# Mutational analysis of a minibinder against a C40 family peptidase

The target is a C40 family peptidase from Nonomuraea maritima, or possibly one domain of it. Its binding site consists mostly of loops, some rich in glycine, with several helical residues alongside.

Target sequence: MARAAVEMIGVPYSWGGGGVRGPGFGIGKGARTWGFDCSGLAEYAWARAGAEIGTTTHEQWRSGVRVPKEHVQPGDLVFYDSNPKSRGPEHVGIALDTARIVHAPHTGEVVRIEALERRTLMGVVRPTGRATDLTRG

The starting design is a 71-residue minibinder: SKYNFNSDMNEAEFEAMIEMHDELEEFIDELESGKYPGLSKKDRDRLLDEAYDLRDAMFAALKRYNQKKQQ

Computed backbone of the complex, before any changes:
Amino acid sequence: MARAAVEMIGVPYSWGGGGVRGPGFGIGKGARTWGFDCSGLAEYAWARAGAEIGTTTHEQWRSGVRVPKEHVQPGDLVFYDSNPKSRGPEHVGIALDTARIVHAPHTGEVVRIEALERRTLMGVVRPTGRATDLTRG
Amino acid sequence: SKYNFNSDMNEAEFEAMIEMHDELEEFIDELESGKYPGLSKKDRDRLLDEAYDLRDAMFAALKRYNQKKQQ
């Protein structure tokens, strides 16, 4: 998981871009950018490990078990919510350790490493979506 | 979420849903900014909850279509 995401450092952010097969053209404003949005990078990283975690941040937020911050392991999904009125997170990164994430941040930037701890930190999830869920359409 | 879009969308429907998603985002921004002073806080919060669910479902459908089209 984490290694697959680190290999993507430098790939552009693309709104609606990327997924299980790697970078791809996004949607709307991202339609001409070959890259990842935040959840697309996470989906790719976990697909490389044979797991389906969902396509959007909201689906990924529900893809596994909560992990206390001090127990974060490489590959765990780290979620952020800058809008407390909305249901669920607005951003996701992939943990490298307890201090760092790799993520696709936003339009105009590239996949990079940043600090895990932020004011908007919502929580950490360890996916449990394995290949055994493939019967769901 | 109670919104579930069929993955058999065609290209014209995809483009239309992009526009609808943008319009929904704009409506959400307006509700959050308090642009409708005659609307009670309770009713605004209910509309926002519905709009967030719809936005999430629309984005999921858009992403699935876009991923399939690129194989």

All structures and outcomes described here are computed, and none rests on a binding measurement. Each variant is built on, and compared with, the best design so far, termed the template.

## K63E/Q71E

K63E/Q71E counts as a severe loss for predicted binding. In the template, K63 on helix 2 forms a salt bridge with target D37 and hydrogen bonds to target S39 and the T55 backbone, while the backbone of the binder's terminal Q71 bonds to target R21. The variant cannot be placed reliably, plausibly because E63 repels the aspartate.

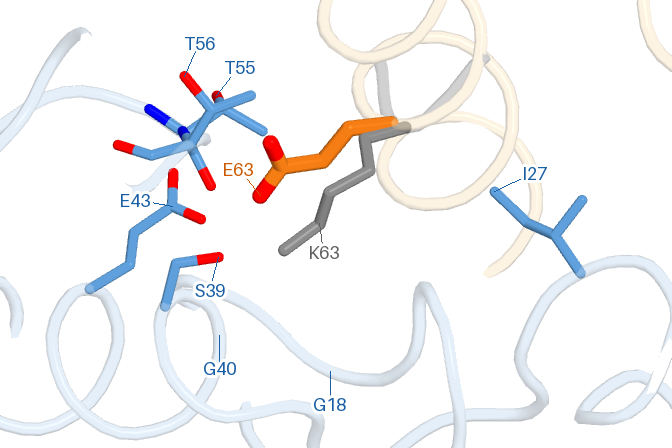
K63E, overlaid on the earlier design's pose, with the old side chain gray, the new one orange and target residues, including S39, E43 and T55, blue. Each close-up shows one of several predicted models, with close polar atoms joined by dashes; the text follows the consensus of the predictions, so the two can differ.

## D56T/K63S

The D56T/K63S variant is predicted to bind far worse. Binder D56, also on helix 2, originally packs against and hydrogen bonds to target H58. No dependable complex emerges, although a short, neutral serine could not reproduce the lysine's salt bridge.

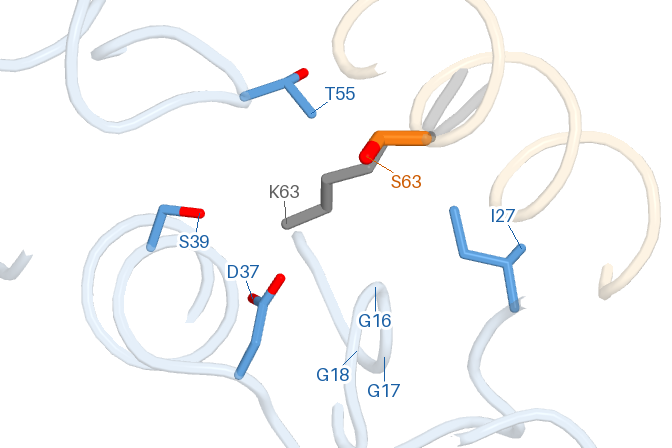
K63S near target D37, S39 and T55.

## K63A/Q70K

With K63A/Q70K, the binder's modelled grip is greatly loosened. Alanine removes the amine that engages target D37, and lysine replaces a glutamine that lies against target G24 and F25 and bonds to the F25 backbone. The resulting binding mode is uncertain.

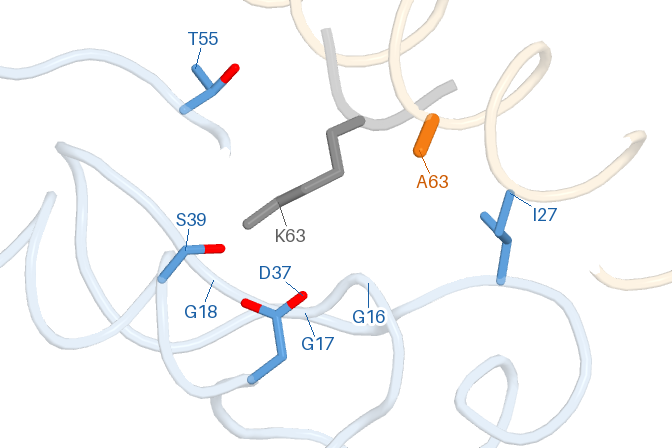
K63A beside target G16, D37 and T55.

## L62T/Q71M

Predicted binding under L62T/Q71M is severely impaired, and no convincing pose is found. L62 on helix 2 only grazes target I27, and Q71 bonds through its backbone, so the contacts explain little. Threonine, which is branched near the backbone, may destabilize the helix.

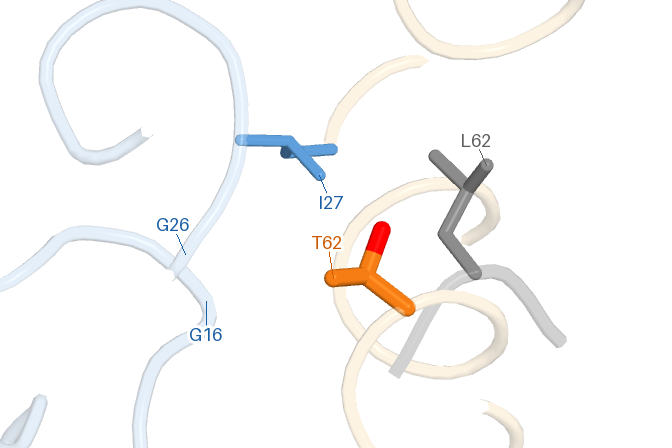
L62T with target G16, G26 and I27.

## D56N/L62F

The D56N/L62F variant performs far worse than the template in the predictions, with no well-defined placement. Asparagine removes the charge beside target H58, and phenylalanine adds bulk near target I27. Either could be responsible.

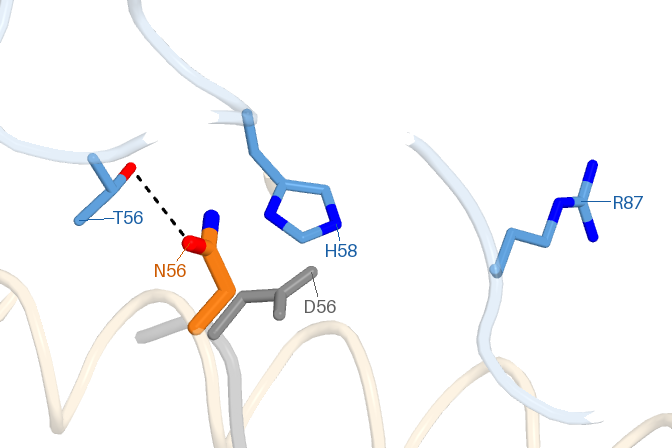
D56N with target T56, H58 and R87.

## D56E

D56E represents a gain for predicted binding and becomes the template. Glutamate still packs against target H58 but loses the hydrogen bond, so the contacts alone do not explain the gain. Its extra methylene may bring the negative charge nearer to the target's arginines.

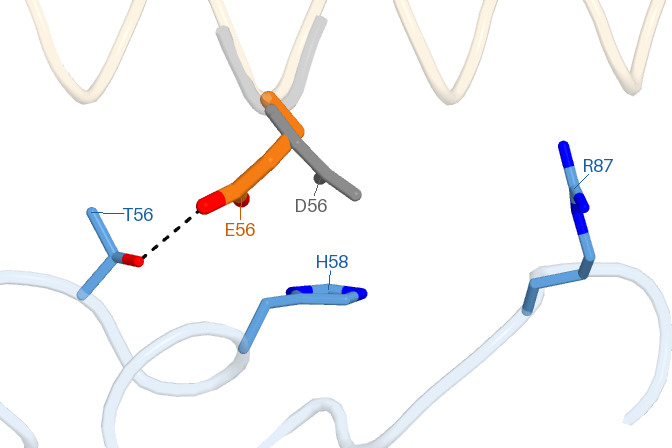
D56E with target T56, H58 and R87.

## E56P/K63S

The E56P/K63S variant is expected to bind far more weakly, and its orientation is unresolved. Proline probably distorts helix 2 where it meets target H58, while serine again removes the charged partner of target D37.

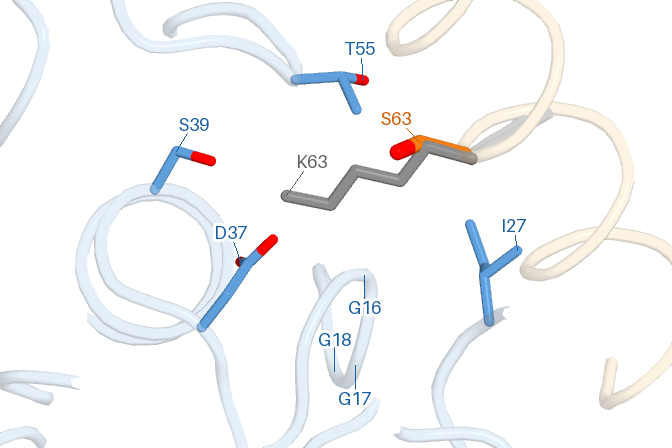
K63S beside target G16, D37 and S39.

## K63S

When the binder is altered by K63S alone, its predicted grip is greatly loosened and no reliable complex forms. This isolates the lysine, whose reach and charge appear necessary to engage target D37, S39 and T55 together. Its loss could suffice to explain the earlier variants mutated here.

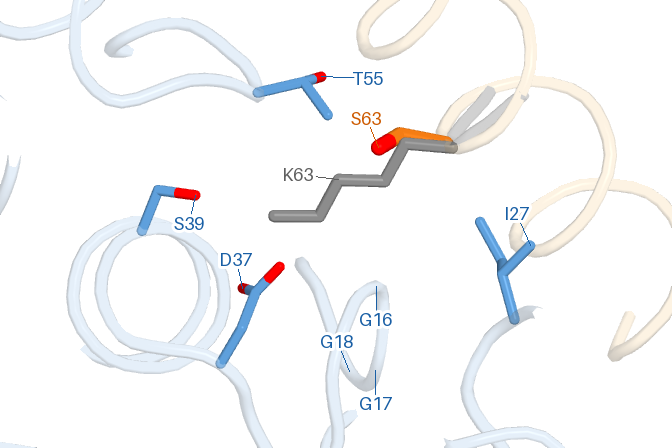
K63S, overlaid on the earlier design's pose, near target D37, S39 and T55.

## H21F/N66V

Modelled binding under H21F/N66V is impaired. On helix 1, F21 packs against target W15 as histidine does. On helix 2, valine cannot replace the hydrogen bonds from N66 to the backbone of target F25 and G26, the likelier cause. Binder F14 and I18 also lose their packing against target I27, although binder F59 gains it.

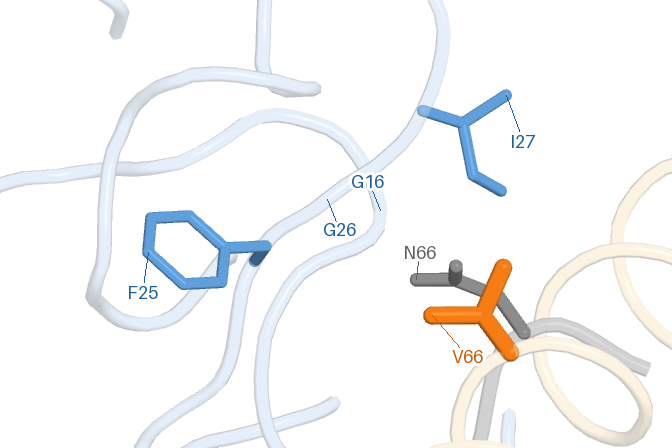
N66V with target F25, G26 and I27.

## E56L/N66T

Against the target, E56L/N66T is predicted to fare far worse than the template. L56 packs against target T56 and H58 but carries no charge. T66, though polar, merely brushes the target's F25–I27 loop, suggesting that the lost backbone bonds need the asparagine amide. The two effects cannot be separated.

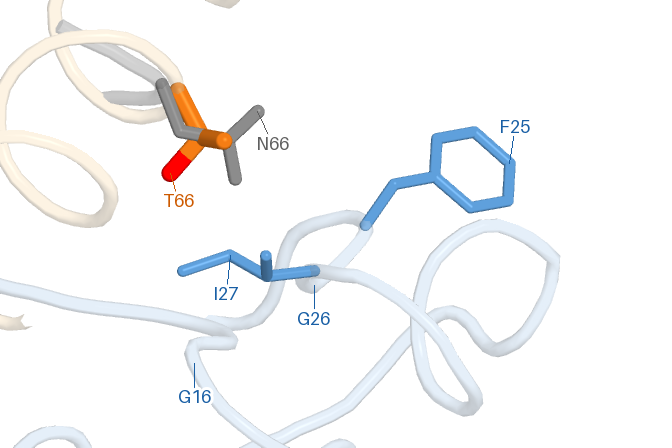
N66T with target F25, G26 and I27.

## D8N

D8N is best described as neutral for predicted binding and is not retained. Neither residue at this binder loop position makes a lasting target contact, so its charge seems to matter little.

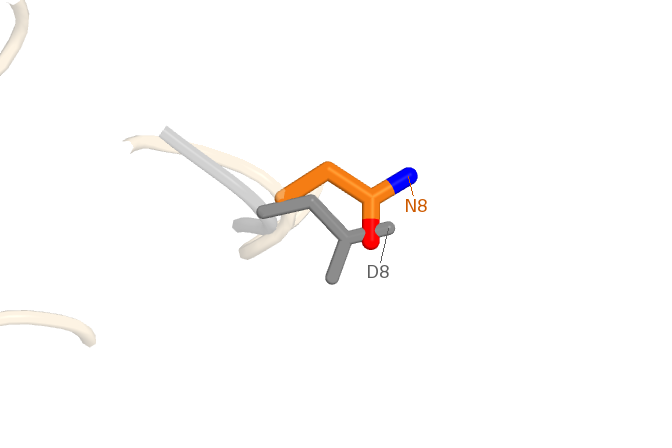
D8N, with no target residue close enough to be drawn.

## A60V

The A60V variant is predicted to bind less well. A60 on helix 2 lightly contacts target T56 and E59, whereas valine grazes only T56, and the salt bridge from binder D49 to target R87 disappears. Valine's poorer fit to a helix may shift the interface.

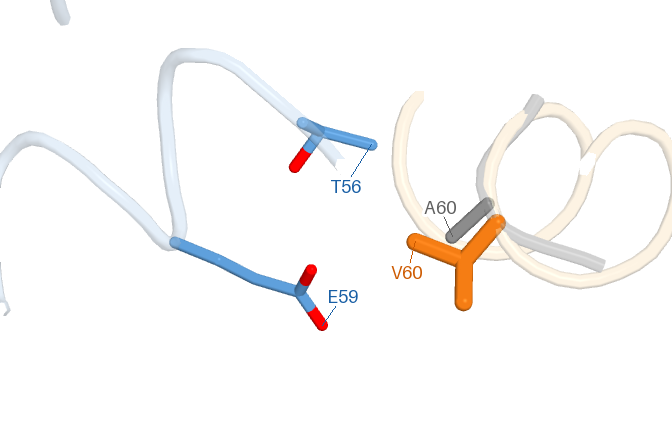
A60V with target T56 and E59.

## H21Y/S33N

H21Y/S33N tightens the modelled grip, and both helix 1 mutations enter the template. Y21 keeps the packing against target W15, while N33 hydrogen bonds to target K85 where serine has no stable contact. Binder E32 moves its hydrogen bond from target N83 to S86, and binder Y52 gains one to the target's K85 backbone, although binder D49 loses its salt bridge. Better engagement of this loop may explain the gain, but neither mutation is tested alone.

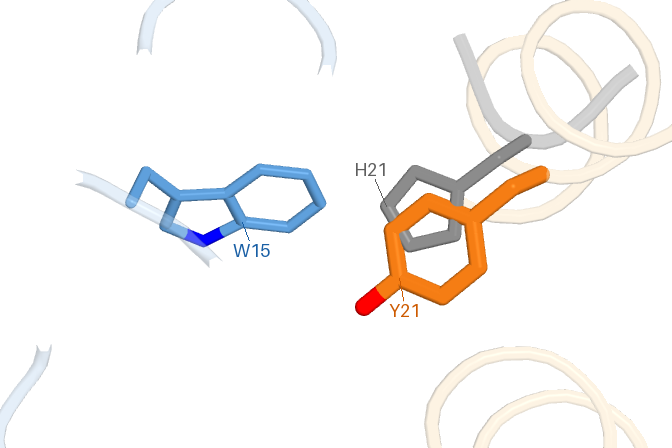
H21Y with target W15.

## Y52F/Q70L

Computed binding under Y52F/Q70L is impaired. Both helix 2 positions still pack against the target, but F52 lacks the hydrogen bond to the backbone of target K85, and L70 lacks that to the backbone of target F25. Binder E32 also returns from target S86 to N83. Nonpolar contact apparently cannot replace one or both bonds.

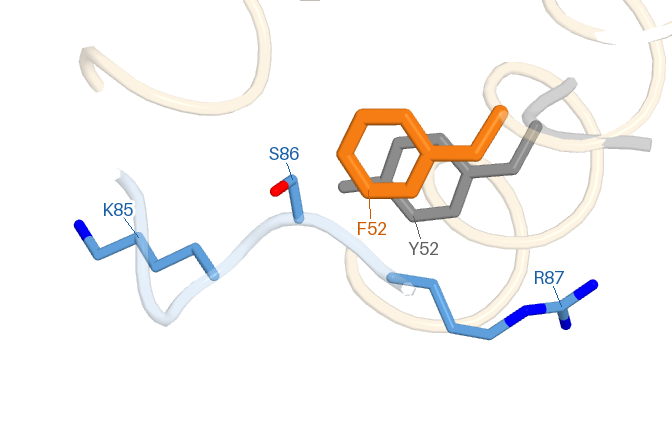
Y52F with target K85, S86 and R87.

## Q70N

The Q70N variant is predicted to perform on par with the template, which is kept. The shorter amide gives up packing against target F25 but retains the bond to its backbone, suggesting that this packing is dispensable.

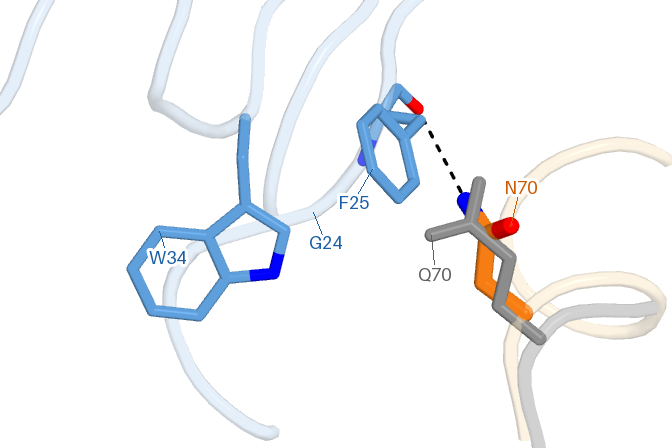
Q70N with target G24, F25 and W34.

## K42T/Q70N

K42T/Q70N counts as neutral for predicted binding and is not carried forward. Position 42 on helix 2 has no persistent target contact with either side chain, and N70 again keeps the bond to the backbone of target F25.

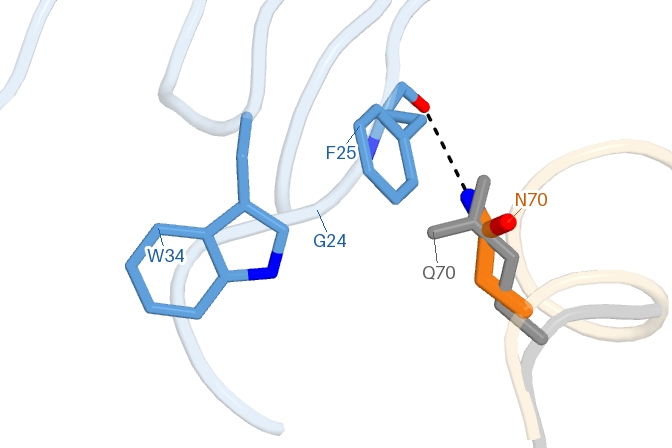
Q70N beside target G24, F25 and W34.

## I18V

The I18V variant is expected to bind about as well as the template, which stays unchanged. Valine on helix 1 still packs against target I27, so the contact seems to tolerate one carbon fewer.

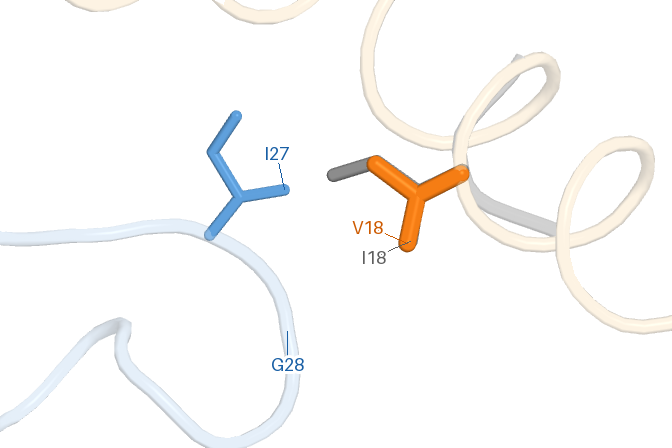
I18V with target I27 and G28.

## F14V/Q67E

With F14V/Q67E, the predicted grip is greatly loosened. V14 on helix 1 no longer reaches target I27. On helix 2, Q67 hydrogen bonds to target E43, T55 and the G18 backbone, whereas E67 loses these bonds and sets a like charge beside E43. Binder E32 and N33 also lose their bonds to target S86 and K85. Both lost packing and repulsion may contribute.

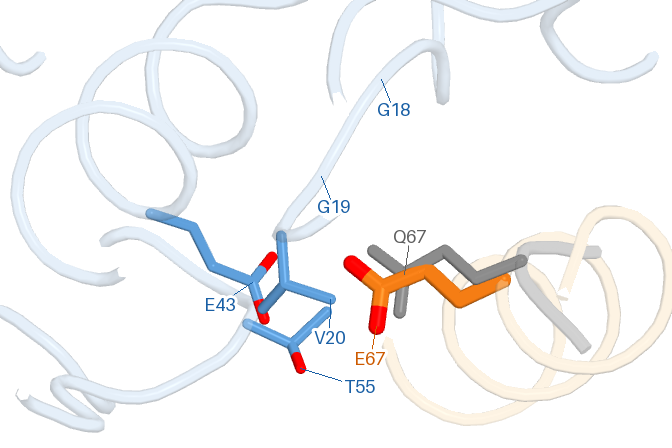
Q67E with target G18, E43 and T55.

## The final design and what the target favors

The best design carries H21Y/S33N/D56E. It has a confidently modelled interface and is predicted to bind far better than the starting design.

Final sequence: SKYNFNSDMNEAEFEAMIEMYDELEEFIDELENGKYPGLSKKDRDRLLDEAYDLREAMFAALKRYNQKKQQ

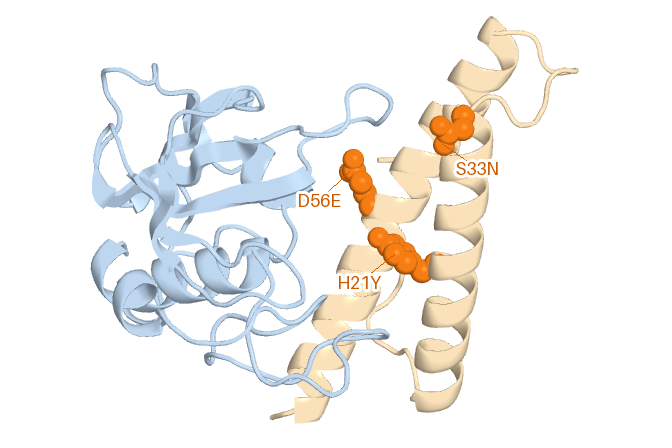
The final complex, with the target pale blue, the binder pale orange and the side chains that differ from the start as orange spheres.

The predictions favor a binder that lays polar side chains from helix 2 along the target's loops. The clearest requirement is lysine at 63, facing target D37, S39 and T55. Amides at 66, 67 and 70 bond to exposed target backbone, though the evidence against replacing them comes from paired mutations, and either glutamine or asparagine serves at 70. Glutamate is preferred to aspartate at 56, where it forms salt bridges with target R62 and R87 in the final model. Binder D53 and R64, neither of them varied, pair with target R87 and E59.

Around these polar contacts, the models place aromatic binder residues 21 and 59 against target W15, hydrophobic residues 14 and 18 against target I27, and hydrogen-bonding residues 32, 33 and 52 along target K85 and S86. They disfavor replacing K63 or introducing valine at 60. Less directly, they argue against an acid at 67, a smaller residue at 14, changes to L62, and exchanging backbone-bonding side chains for nonpolar ones.